The chemical problem at this site is how to cover exposed hydrophobic side chains when charged and polar groups sit right beside them. Burying a leucine or phenylalanine is usually favorable, but taking water away from a neighboring carboxylate is costly unless something replaces it. The target is dynein axonemal assembly factor 19 from Danio rerio, and the binder is a 70-residue minibinder with two helices joined by a loop. All structures and outcomes here are computed, so better and poorer refer to predictions and never to measured affinity.

Target sequence: MENSDVINFSCLEKELHSALQADRKYQRENDAKFRALNQKVASYEEFRDIVLASHLKPLDRNDISGSPRKQPWNPVACRTNYVCASSEQVQPQLSEVQPRSASEFIRDWRRFAGCSFEKYSLLVSLGGEALQKIFSTEIGLGLLGEFLLILSQCLKSGDEDRVTGVLDGLSKTGRFSINLSLLSQAEQEACEELFNKLKVAAGECHPYKDNSNTSVVCEAGLTHMEDNKTDITTTLKELAGKYGTEK

Starting binder: NDRREARKLIKQIIATTERLEKYIEQLIEEIESDNPDRHYIRRLIRLIQFIILILFRLFRKLIEAIEAMQ

The two are predicted to dock like this:
């Protein structure tokens, strides 16, 4: 029974409690590992070697099994590879890599400052699943509102399903309810406008009401394609509830 | 209307400030306890910092609402 004007601090309480439980569990597991490691190392030398290895490069089993040549600053083998690696400097991944973290995303986002369409393209091309993943901890105060403004302003015909997916992913980011409650009035209006545009696009296909009778047509196929349309409409309805735009 | 928005924001600021006070009291209690849990203290400080950021955002929104009045 939360008042719509009330900031939901209970989610912060849950985060705090969960984080403390994880910290204490991890501490107990680390202590057990450290005791087991000490007991396992019968000789002083073995213990010292394990500690040194874990501090220098905690590394990788390759050191033990293939010990060889993992040393990146030993250029002898690398020099041979350099000839090939130089041609490989093609950096195909570097220039095309989608952001994998909130920091990388925000860097790209700020690079497009003043460029609404490029920001829109970044959101739509990245997609809701990626946004949920990189902002799983929190999206950052103010950023949700910027996303809603851009999506509302730049919604391109044909992108409705993608934008719906983005909205779904954003609704699952960390501290979403708090971020939503802190939207400015302009951001709230943009959110309402965006959902109205998406609902109109879904409803503009009134022949789809015959297709909403597709369950009749789908009798023969059990086709989930028609379920997909129903799922999208249901998803929009659920999202409108999550974003507080059902009115 | 902008006056209703400002009143809502003031209520939210008050509630957020009360929550901030609650966590600061919890922080003091833990620091003064016989066996302070450093993880809990660190988590409380981070939570307090986030609530302060919320207050900054609420005040910014309040200023905007007041400026929109006439």
């Amino acid at each position: 029974m939360e008042n719509s004007d009330v900031i939901n601090f209970s989610c912060l309480e849950k985060e705090l409690h969960s984080a403390l439980q994880a910290d204490r569990k991890y501490q107990r597991e680390n202590d057990a590992k450290f005791r087991a490691l000490n007991q396992k190392v019968a000789s002083y030398e073995e213990f010292r070697d394990i500690v040194l290895a874990s501090h220098l490069k905690p590394l990788d089993r390759n050191d033990i099994s293939g010990s060889p040549r993992k040393q990146p600053w030993n250029p002898v083998a690398c020099r041979t590879n350099y000839v090939c690696a130089s041609s490989e400097q093609v950096q195909p991944q570097l220039s095309e890599v989608q952001p994998r973290s909130a920091s990388e995303f925000i860097r790209d986002w700020r690079r497009f400052a003043g460029c609404s369409f490029e920001k829109y393209s970044l959101l739509v091309s990245l997609g809701g699943e990626a946004l949920q993943k990189i902002f799983s901890t929190e999206i950052g105060l103010g950023l949700l509102g910027e996303f809603l403004l851009i999506l509302s302003q730049c919604l391109k015909s044909g992108d409705e399903d993608r934008v719906t997916g983005v909205l779904d992913g954003l609704s699952k980011t960390g501290r979403f309810s708090i971020n939503l409650s802190l939207l400015s009035q302009a951001e709230q209006e943009a959110c309402e406008e965006l959902f109205n545009k998406l609902k109109v696009a879904a409803g503009e296909c009134h022949p789809y009401k015959d297709n909403s009778n597709t369950s009749v047509v789908c009798e023969a196929g059990l086709t989930h394609m028609e379920d997909n349309k129903t799922d999208i409409t249901t998803t929009l309805k659920e999202l409108a509830g999550k974003y507080g735009t059902e009115k | 209307n902008d006056r209703r928005e400002a009143r809502k924001l003031i209520k939210q600021i008050i509630a957020t400030t009360e929550r901030l006070e609650k966590y600061i009291e919890q922080l003091i209690e833990e620091i003064e306890s016989d066996n302070p849990d450093r993880h809990y203290i660190r988590r409380l400080i981070r939570l307090i910092q986030f609530i302060i950021l919320i207050l900054f955002r609420l005040f910014r929104k309040l200023i905007e609402a007041i400026e929109a009045m006439q």

In the starting model, binder helix 1 runs past target Asp5, Ile7, Phe9 and Glu13. Helix 2 covers target Leu12, Leu16 and Leu20, along with Leu141, Ile178 and Leu182. Each variant is made from, and compared with, the current lead, meaning the best design so far.

Variant 1 combines Gln12→Leu, Arg19→Gln and His39→Asn, and is a better predicted binder. On helix 1, binder Leu12 gives up glutamine's hydrogen bond to the target Asp5 backbone but lies against Val6 as well as Asp5 and Ile7. Binder Gln19 stays on target Phe9 without arginine's salt bridge to Glu13. On helix 2, Asn39 only grazes target Asp23, whereas histidine made a hydrogen bond to Gln27. The wider nonpolar contact may outweigh the lost polar ones, though no change is isolated. All three go into the current lead.

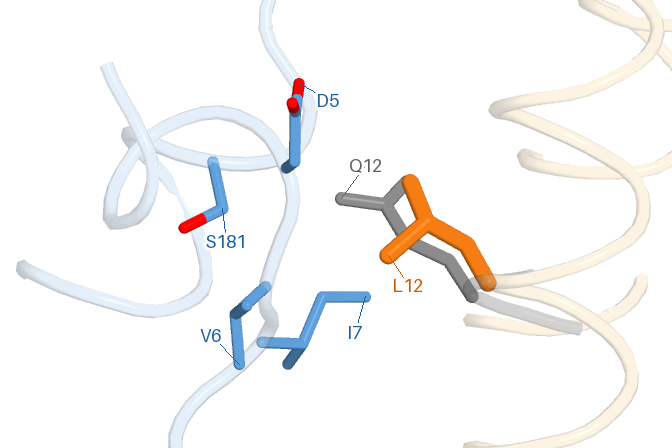
Binder Gln12→Leu beside target Asp5, Val6, Ile7 and Ser181, with the old side chain gray, the new one orange and target residues blue. Throughout, dashed lines are the polar contacts of just the one model drawn; a bond that most other predictions lack is treated as absent in the text.

Variant 2 makes Thr16→Trp, Leu53→Phe and Arg57→His, and predicted binding is greatly reduced. In the lead, binder Thr16 rests on target Phe9 and binder Leu53 skims target Leu141. Binder Arg57 contacts target Leu182, hydrogen-bonds to its backbone and forms a salt bridge with Glu187. The variant cannot be placed reliably, so any cause is an inference: histidine may lack the reach and charge, or the new aromatic rings may crowd the interface.

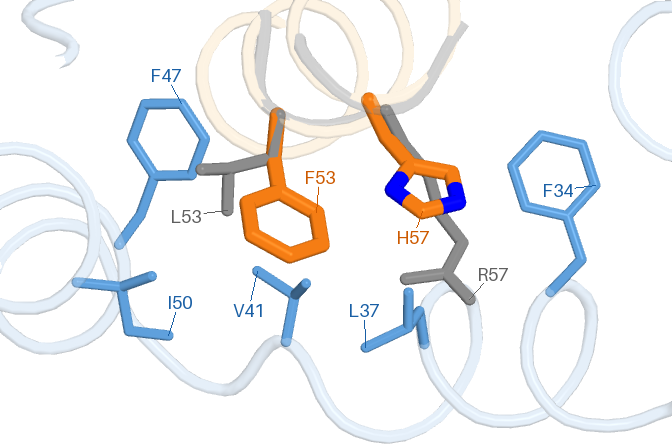
Binder Arg57→His and Leu53→Phe, with the old binder overlaid on the new pose, near target Phe34, Leu37, Val41 and Phe47.

With Lys8→Arg and Thr16→Ile, variant 3 is a far poorer predicted binder. The lead's Lys8 forms a salt bridge with target Asp5, and its Thr16 meets target Phe9. Arginine keeps the charge, so suspicion leans toward the bulkier isoleucine, but there is no trustworthy model of the complex to check that against.

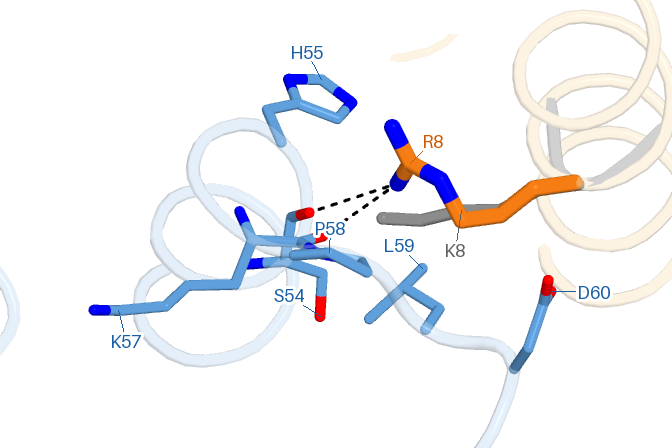
Binder Lys8→Arg in an overlay on the new pose, with target Ser54, His55, Lys57 and Asp60.

Variant 4 brings Ala15→Gln, Gln26→Arg and Lys61→Met, and predicted binding is improved. Two helix 1 positions that hardly reached the target now engage it. Binder Gln15 lies along target Val6 and Ile7 and hydrogen-bonds to the Ile7 backbone, while binder Arg26 forms a salt bridge with target Glu13. On helix 2, Met61 trades lysine's hydrogen bonds to the backbone of target Leu182 and Leu183 for nonpolar contact with Leu182. Binder Lys8 also picks up target Ser4. Each new side chain plausibly suits its partner, and the three are carried forward with the credit undivided.

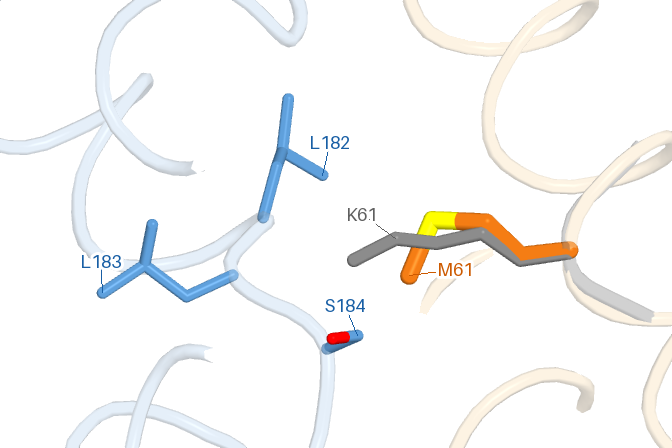
Binder Lys61→Met in an overlay on the new pose, with target Leu182, Leu183 and Ser184.

Lys8→Thr and Gln19→Val, in variant 5, leave predicted binding sharply reduced. Binder Lys8 had reached target Ser4 and Asp5, and binder Gln19 had covered target Phe9. No dependable arrangement emerges for the replacements. Both are shorter and beta-branched, so they could cost helix stability as well as reach.

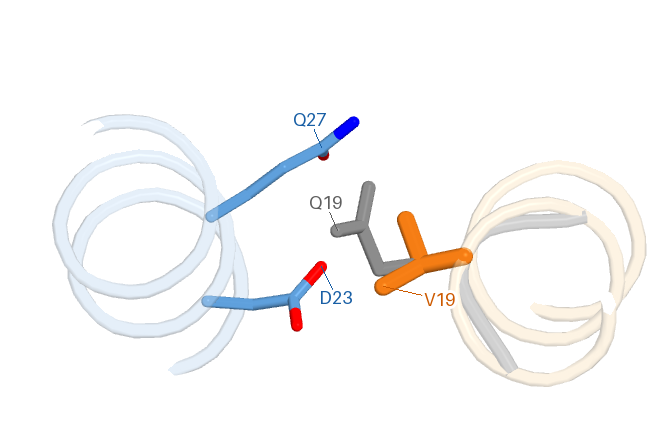
Binder Gln19→Val in an overlay on the new pose, with target Asp23 and Gln27.

Variant 6 carries Leu12→Phe, Ile54→Val and Arg60→Ile, and predicted binding is essentially unchanged. Binder Phe12 adds target Ser4 to leucine's contacts, while the smaller binder Val54 keeps target Leu141 and Leu182 but loses Ile178. Position 60 has no persistent partner either way. Among other shifts, binder Lys11 gains a salt bridge to target Asp5 and binder Leu47 loses target Leu12. Gains and losses may cancel, and the current lead stays.

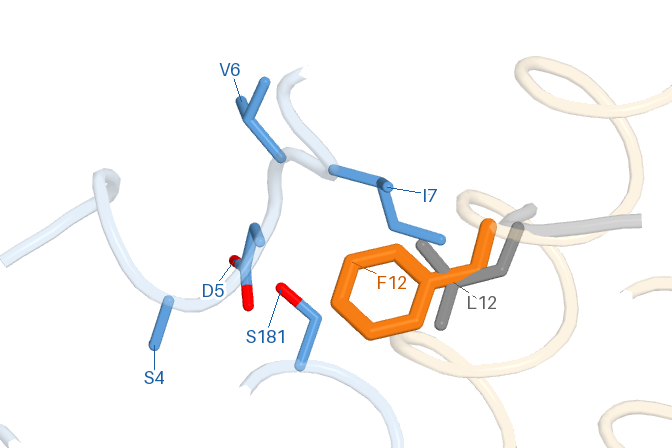
Binder Leu12→Phe beside target Ser4, Asp5, Val6 and Ile7.

Variant 7, with Gln15→Trp and Asp37→Gln, is a much poorer predicted binder. The binder's loop residue Asp37 only brushes target Arg24, whereas its Gln15 hydrogen-bonds to the target Ile7 backbone. Replacing that amide with a large indole seems the likelier problem, although the variant's position on the target is too uncertain to tell.

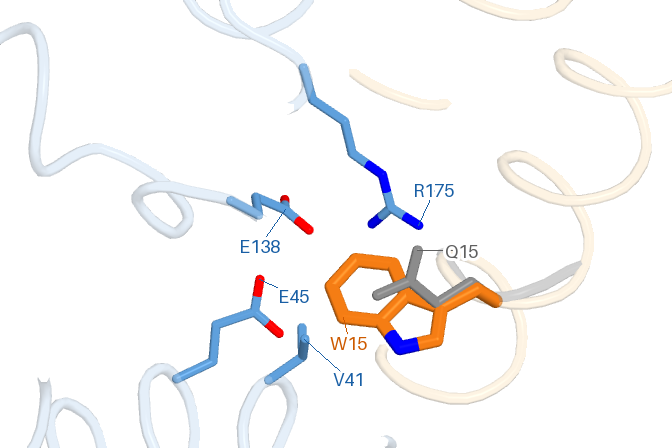
Binder Gln15→Trp in an overlay on the new pose, with target Val41, Glu45, Glu138 and Arg175.

In variant 8, Leu12→Met, Glu25→Gln and Phe50→Tyr leave predicted binding about the same. Binder Met12 keeps target Ile7 and exchanges Asp5 and Val6 for Ser181. Binder Tyr50 keeps target Leu12, Leu141 and Arg175 but loses Ile178, and position 25 makes no lasting contact. Elsewhere, binder Gln15 loses its hold on target Ile7, perhaps offset by new polar contacts from binder Lys8 and Lys22 to target Ser4 and Glu13, respectively. Nothing is kept.

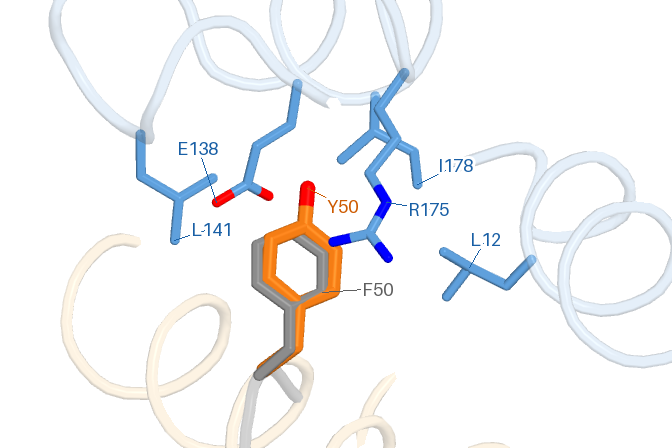
Binder Phe50→Tyr among target Leu12, Leu141, Arg175 and Ile178.

Variant 9 introduces Lys8→His, Arg43→Trp and Leu53→Val, and is a far poorer predicted binder. The lead's Arg43, on helix 2, touches target Ala19 and pairs with Asp23, a salt bridge tryptophan cannot make. Histidine would also remove most of the positive charge beside target Asp5, while binder Leu53 has little contact to lose. With no credible bound pose, these remain possibilities.

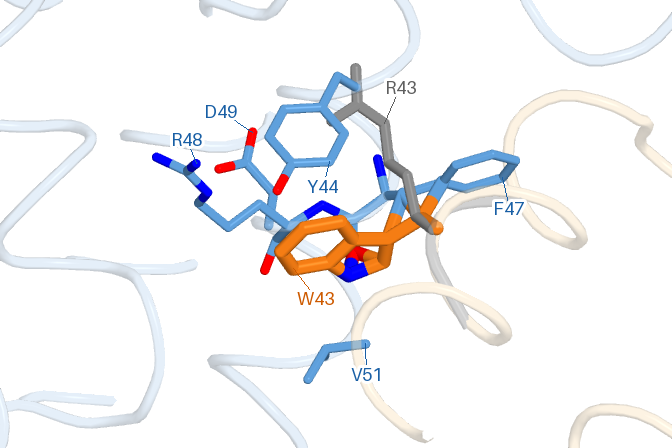
Binder Arg43→Trp in an overlay on the new pose, with target Tyr44, Phe47, Arg48 and Asp49.

Variant 10 is Leu53→Gln alone, and predicted binding is effectively unchanged. Both side chains make only glancing contact with target Leu141, suggesting that this helix 2 position need not be hydrophobic. Contacts gained elsewhere, including a hydrogen bond from binder Arg42 to the target Trp73 backbone, bring no clear benefit. The lead keeps leucine.

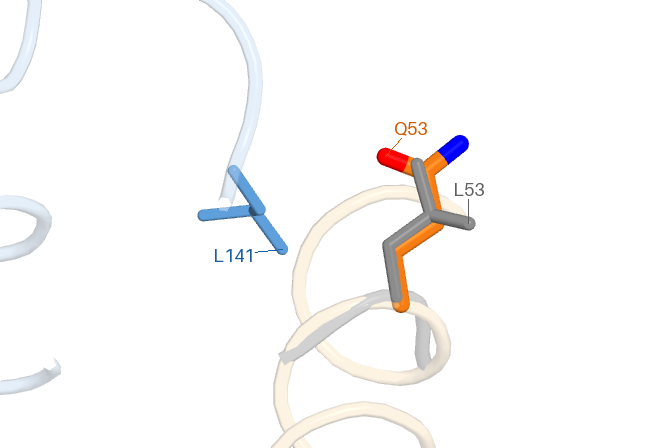
Binder Leu53→Gln in an overlay on the new pose, with target Leu141.

Arg26→Lys and Tyr40→Gln make variant 11 a slightly poorer predicted binder. Binder Lys26 preserves the salt bridge to target Glu13, but binder Gln40 scarcely reaches target Leu16 and Leu20, which the tyrosine ring covered. Binder Asp37 also comes close to the like-charged target Asp23. Lost hydrophobic cover, perhaps with some repulsion, is a reasonable explanation, and both changes are dropped.

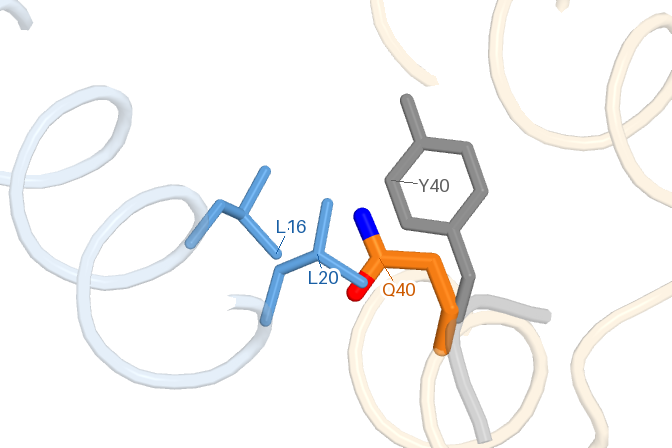
Binder Tyr40→Gln beside target Leu16 and Leu20.

Variant 12 combines Gln15→Ala, Tyr40→Arg and Phe50→Tyr, and predicted binding is greatly reduced. The complex is too uncertain to read new contacts from. Still, alanine cannot make binder Gln15's hydrogen bond to target Ile7, and arginine would put a charge against target Leu16 and Leu20. Binder Tyr50 is the weaker suspect, since variant 8 tolerates it.

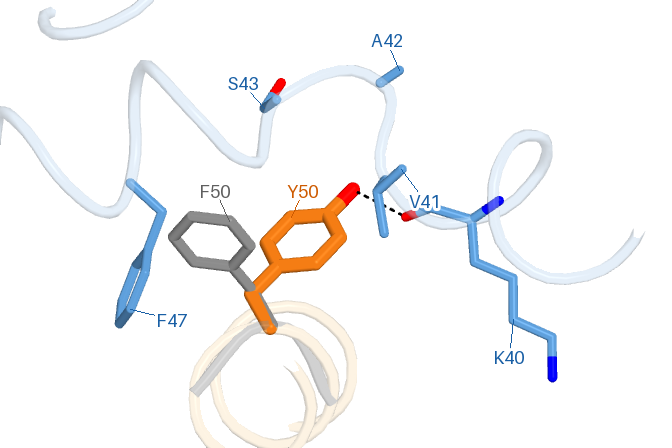
Binder Phe50→Tyr in an overlay on the new pose, with target Lys40, Val41, Ser43 and Phe47.

Variant 13 changes only Asp37→Tyr, and predicted binding is slightly improved. Aspartate in the binder's loop had marginal contact with target Arg24, whereas tyrosine settles against target Leu20. Binder Ile51 also gains contact with target Phe9. The ring probably helps by extending the covered hydrophobic surface, and Tyr37 joins the current lead.

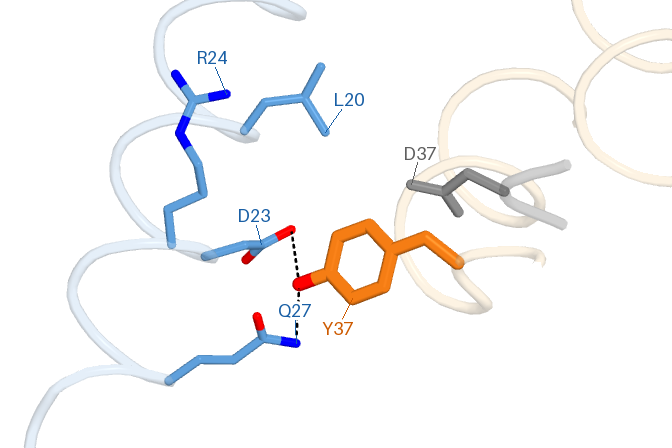
Binder Asp37→Tyr beside target Leu20, Asp23, Arg24 and Gln27.

With Lys8→Ser and Lys11→Arg, variant 14 is a comparable predicted binder. Binder Ser8 hydrogen-bonds to target Asp5 where lysine lay against Ser4 and Asp5, and binder Arg11 maintains the salt bridge to that aspartate. Binder Glu5 engages target Gln185, but helix 2 loses contacts with target Leu16 and Ile178. The exchange appears roughly even and is not adopted.

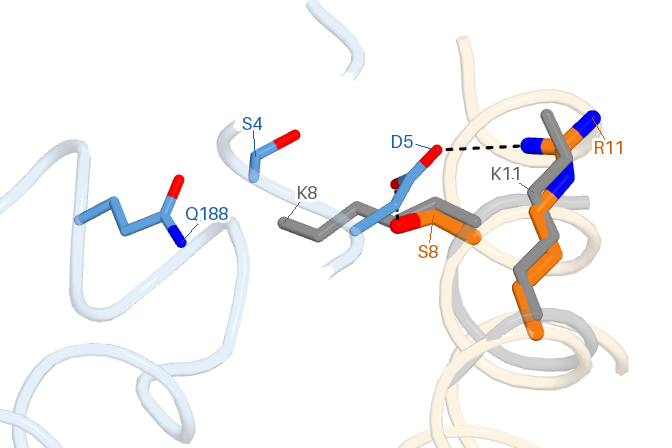
Binder Lys8→Ser and Lys11→Arg beside target Ser4, Asp5 and Gln188.

Variant 15 makes Glu5→Gly, Gln15→Met and Tyr37→Lys, and is a much poorer predicted binder. It finds no convincing placement, and each change has a possible cost. Glycine removes only a faint contact with target Gln185 but may loosen helix 1. Methionine lacks the amide that bonds to the target Ile7 backbone, and lysine takes the ring away from target Leu20.

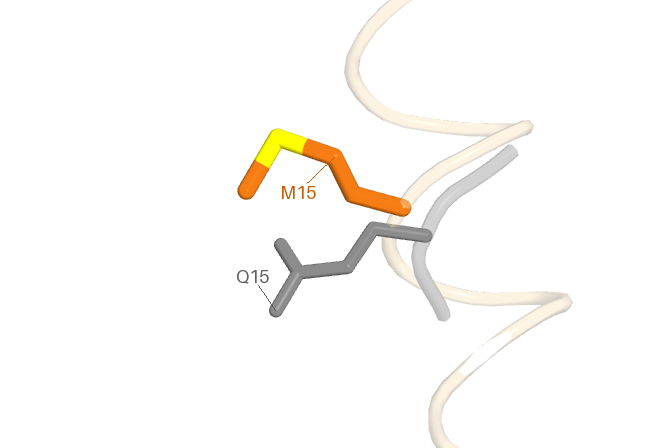
Binder Gln15→Met in an overlay on the new pose, with no target residue near enough to draw.

For variant 16, with Thr16→Ser and Arg43→Leu, predicted binding is strongly reduced. Serine removes a methyl group from the residue facing target Phe9. Leucine might cover target Leu16 and Ala19 as binder Arg43 does, but cannot pair with target Asp23. Together with variant 9 this suggests that the arginine matters, though neither variant isolates it or yields a reliable complex.

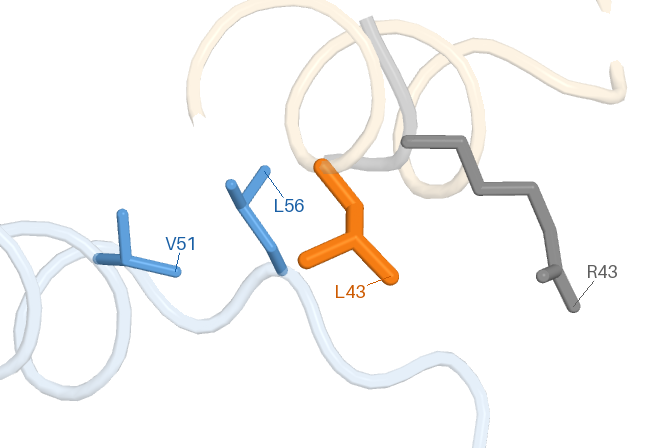
Binder Arg43→Leu in an overlay on the new pose, with target Val51 and Leu56.

Variant 17 is Phe50→Tyr by itself, and predicted binding is about level with the lead. Either ring sits among target Leu12, Leu141, Arg175 and Ile178, with some reshuffling of contacts elsewhere. The hydroxyl seems tolerated without adding anything, which points further toward the other changes in variant 12. The binder keeps Phe50.

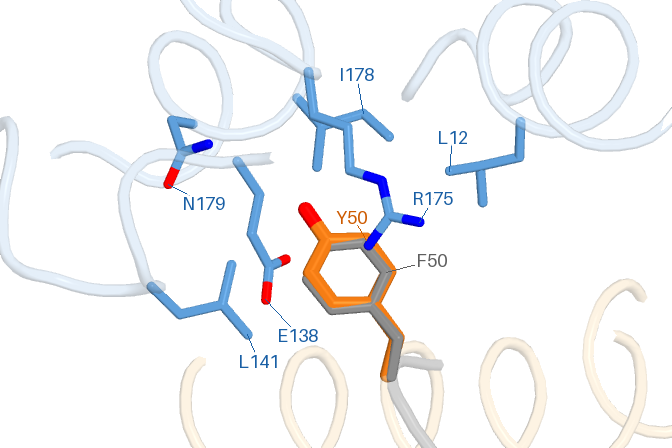
Binder Phe50→Tyr among target Leu12, Glu138, Leu141, Arg175 and Ile178.

Variant 18 pairs Leu9→Ile with Thr16→Ala, and is a better predicted binder. Binder position 9 has no consistent target contact before or after, and binder Ala16 touches target Phe9 less than threonine did. Binder Gln15 gains a hydrogen bond to the target Asp5 backbone while losing its packing against Val6 and Ile7. These contacts do not clearly explain the gain. Alanine's high helix propensity or small size may help helix 1 settle, but the isoleucine could contribute too. Both changes are kept.

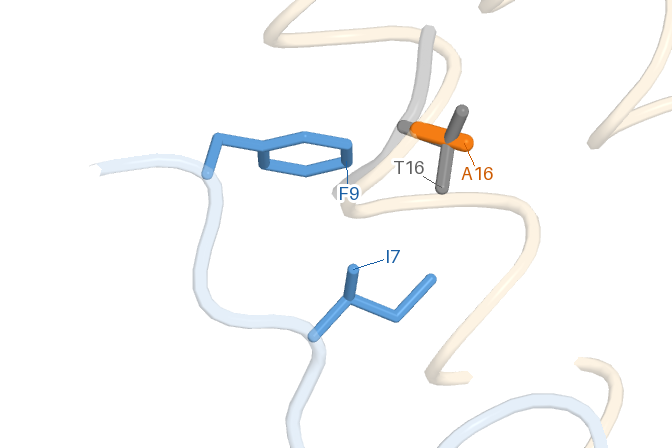
Binder Thr16→Ala beside target Ile7 and Phe9.

That makes variant 18 the best design overall, a far better predicted binder than the start, with a confidently modelled interface. It carries Leu9→Ile, Gln12→Leu, Ala15→Gln, Thr16→Ala, Arg19→Gln, Gln26→Arg, Asp37→Tyr, His39→Asn and Lys61→Met.

Final binder: NDRREARKIIKLIIQATEQLEKYIERLIEEIESDNPYRNYIRRLIRLIQFIILILFRLFRMLIEAIEAMQ

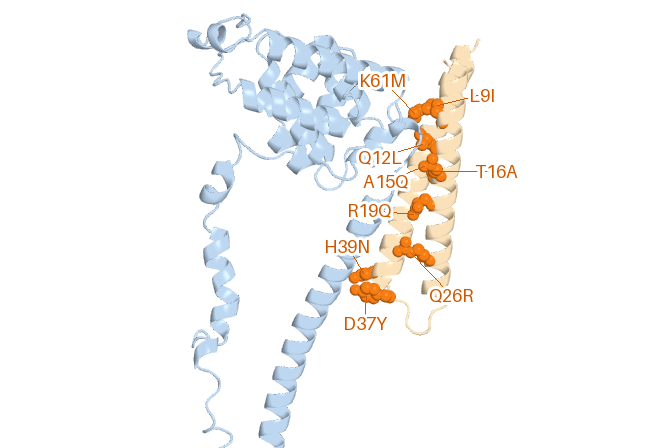
The final complex, with the target pale blue, the binder pale orange and side chains that differ from the start as orange spheres.

What the predictions favor against this target is a largely hydrophobic helix 2 face with well-matched polar groups around it. Binder Leu47, Ile51, Ile54, Leu58 and Met61 cover the target's nonpolar surface from Phe9, Leu12 and Leu16 across to Leu141, Ile178 and Leu182, with either phenylalanine or tyrosine at binder position 50. Aromatic rings at binder positions 37 and 40 suit the patch around target Leu20. At the edges, binder Arg57 pairs with target Glu187, binder Asn39 hydrogen-bonds to target Asp23, and binder Arg43 lies over target Leu16 and Ala19, without its earlier salt bridge.

On helix 1, the models favor a hydrophobic residue at position 12 against target Ile7, glutamine at 15 for the backbone of target Asp5 and Ile7, glutamine at 19 over target Phe9, and a positive charge at 26 for target Glu13. Alanine at binder position 16 does well alongside Ile9, but small size is no guarantee, since the serine variant fares badly, as do those with isoleucine and tryptophan.

The predictions argue against replacing binder Gln15, Arg43 or Arg57, adding bulk at position 16, or swapping the rings at 37 and 40 for flexible polar or charged side chains. Each of those warnings comes from variants with several changes, so treat them as likely risks whose individual costs are unknown.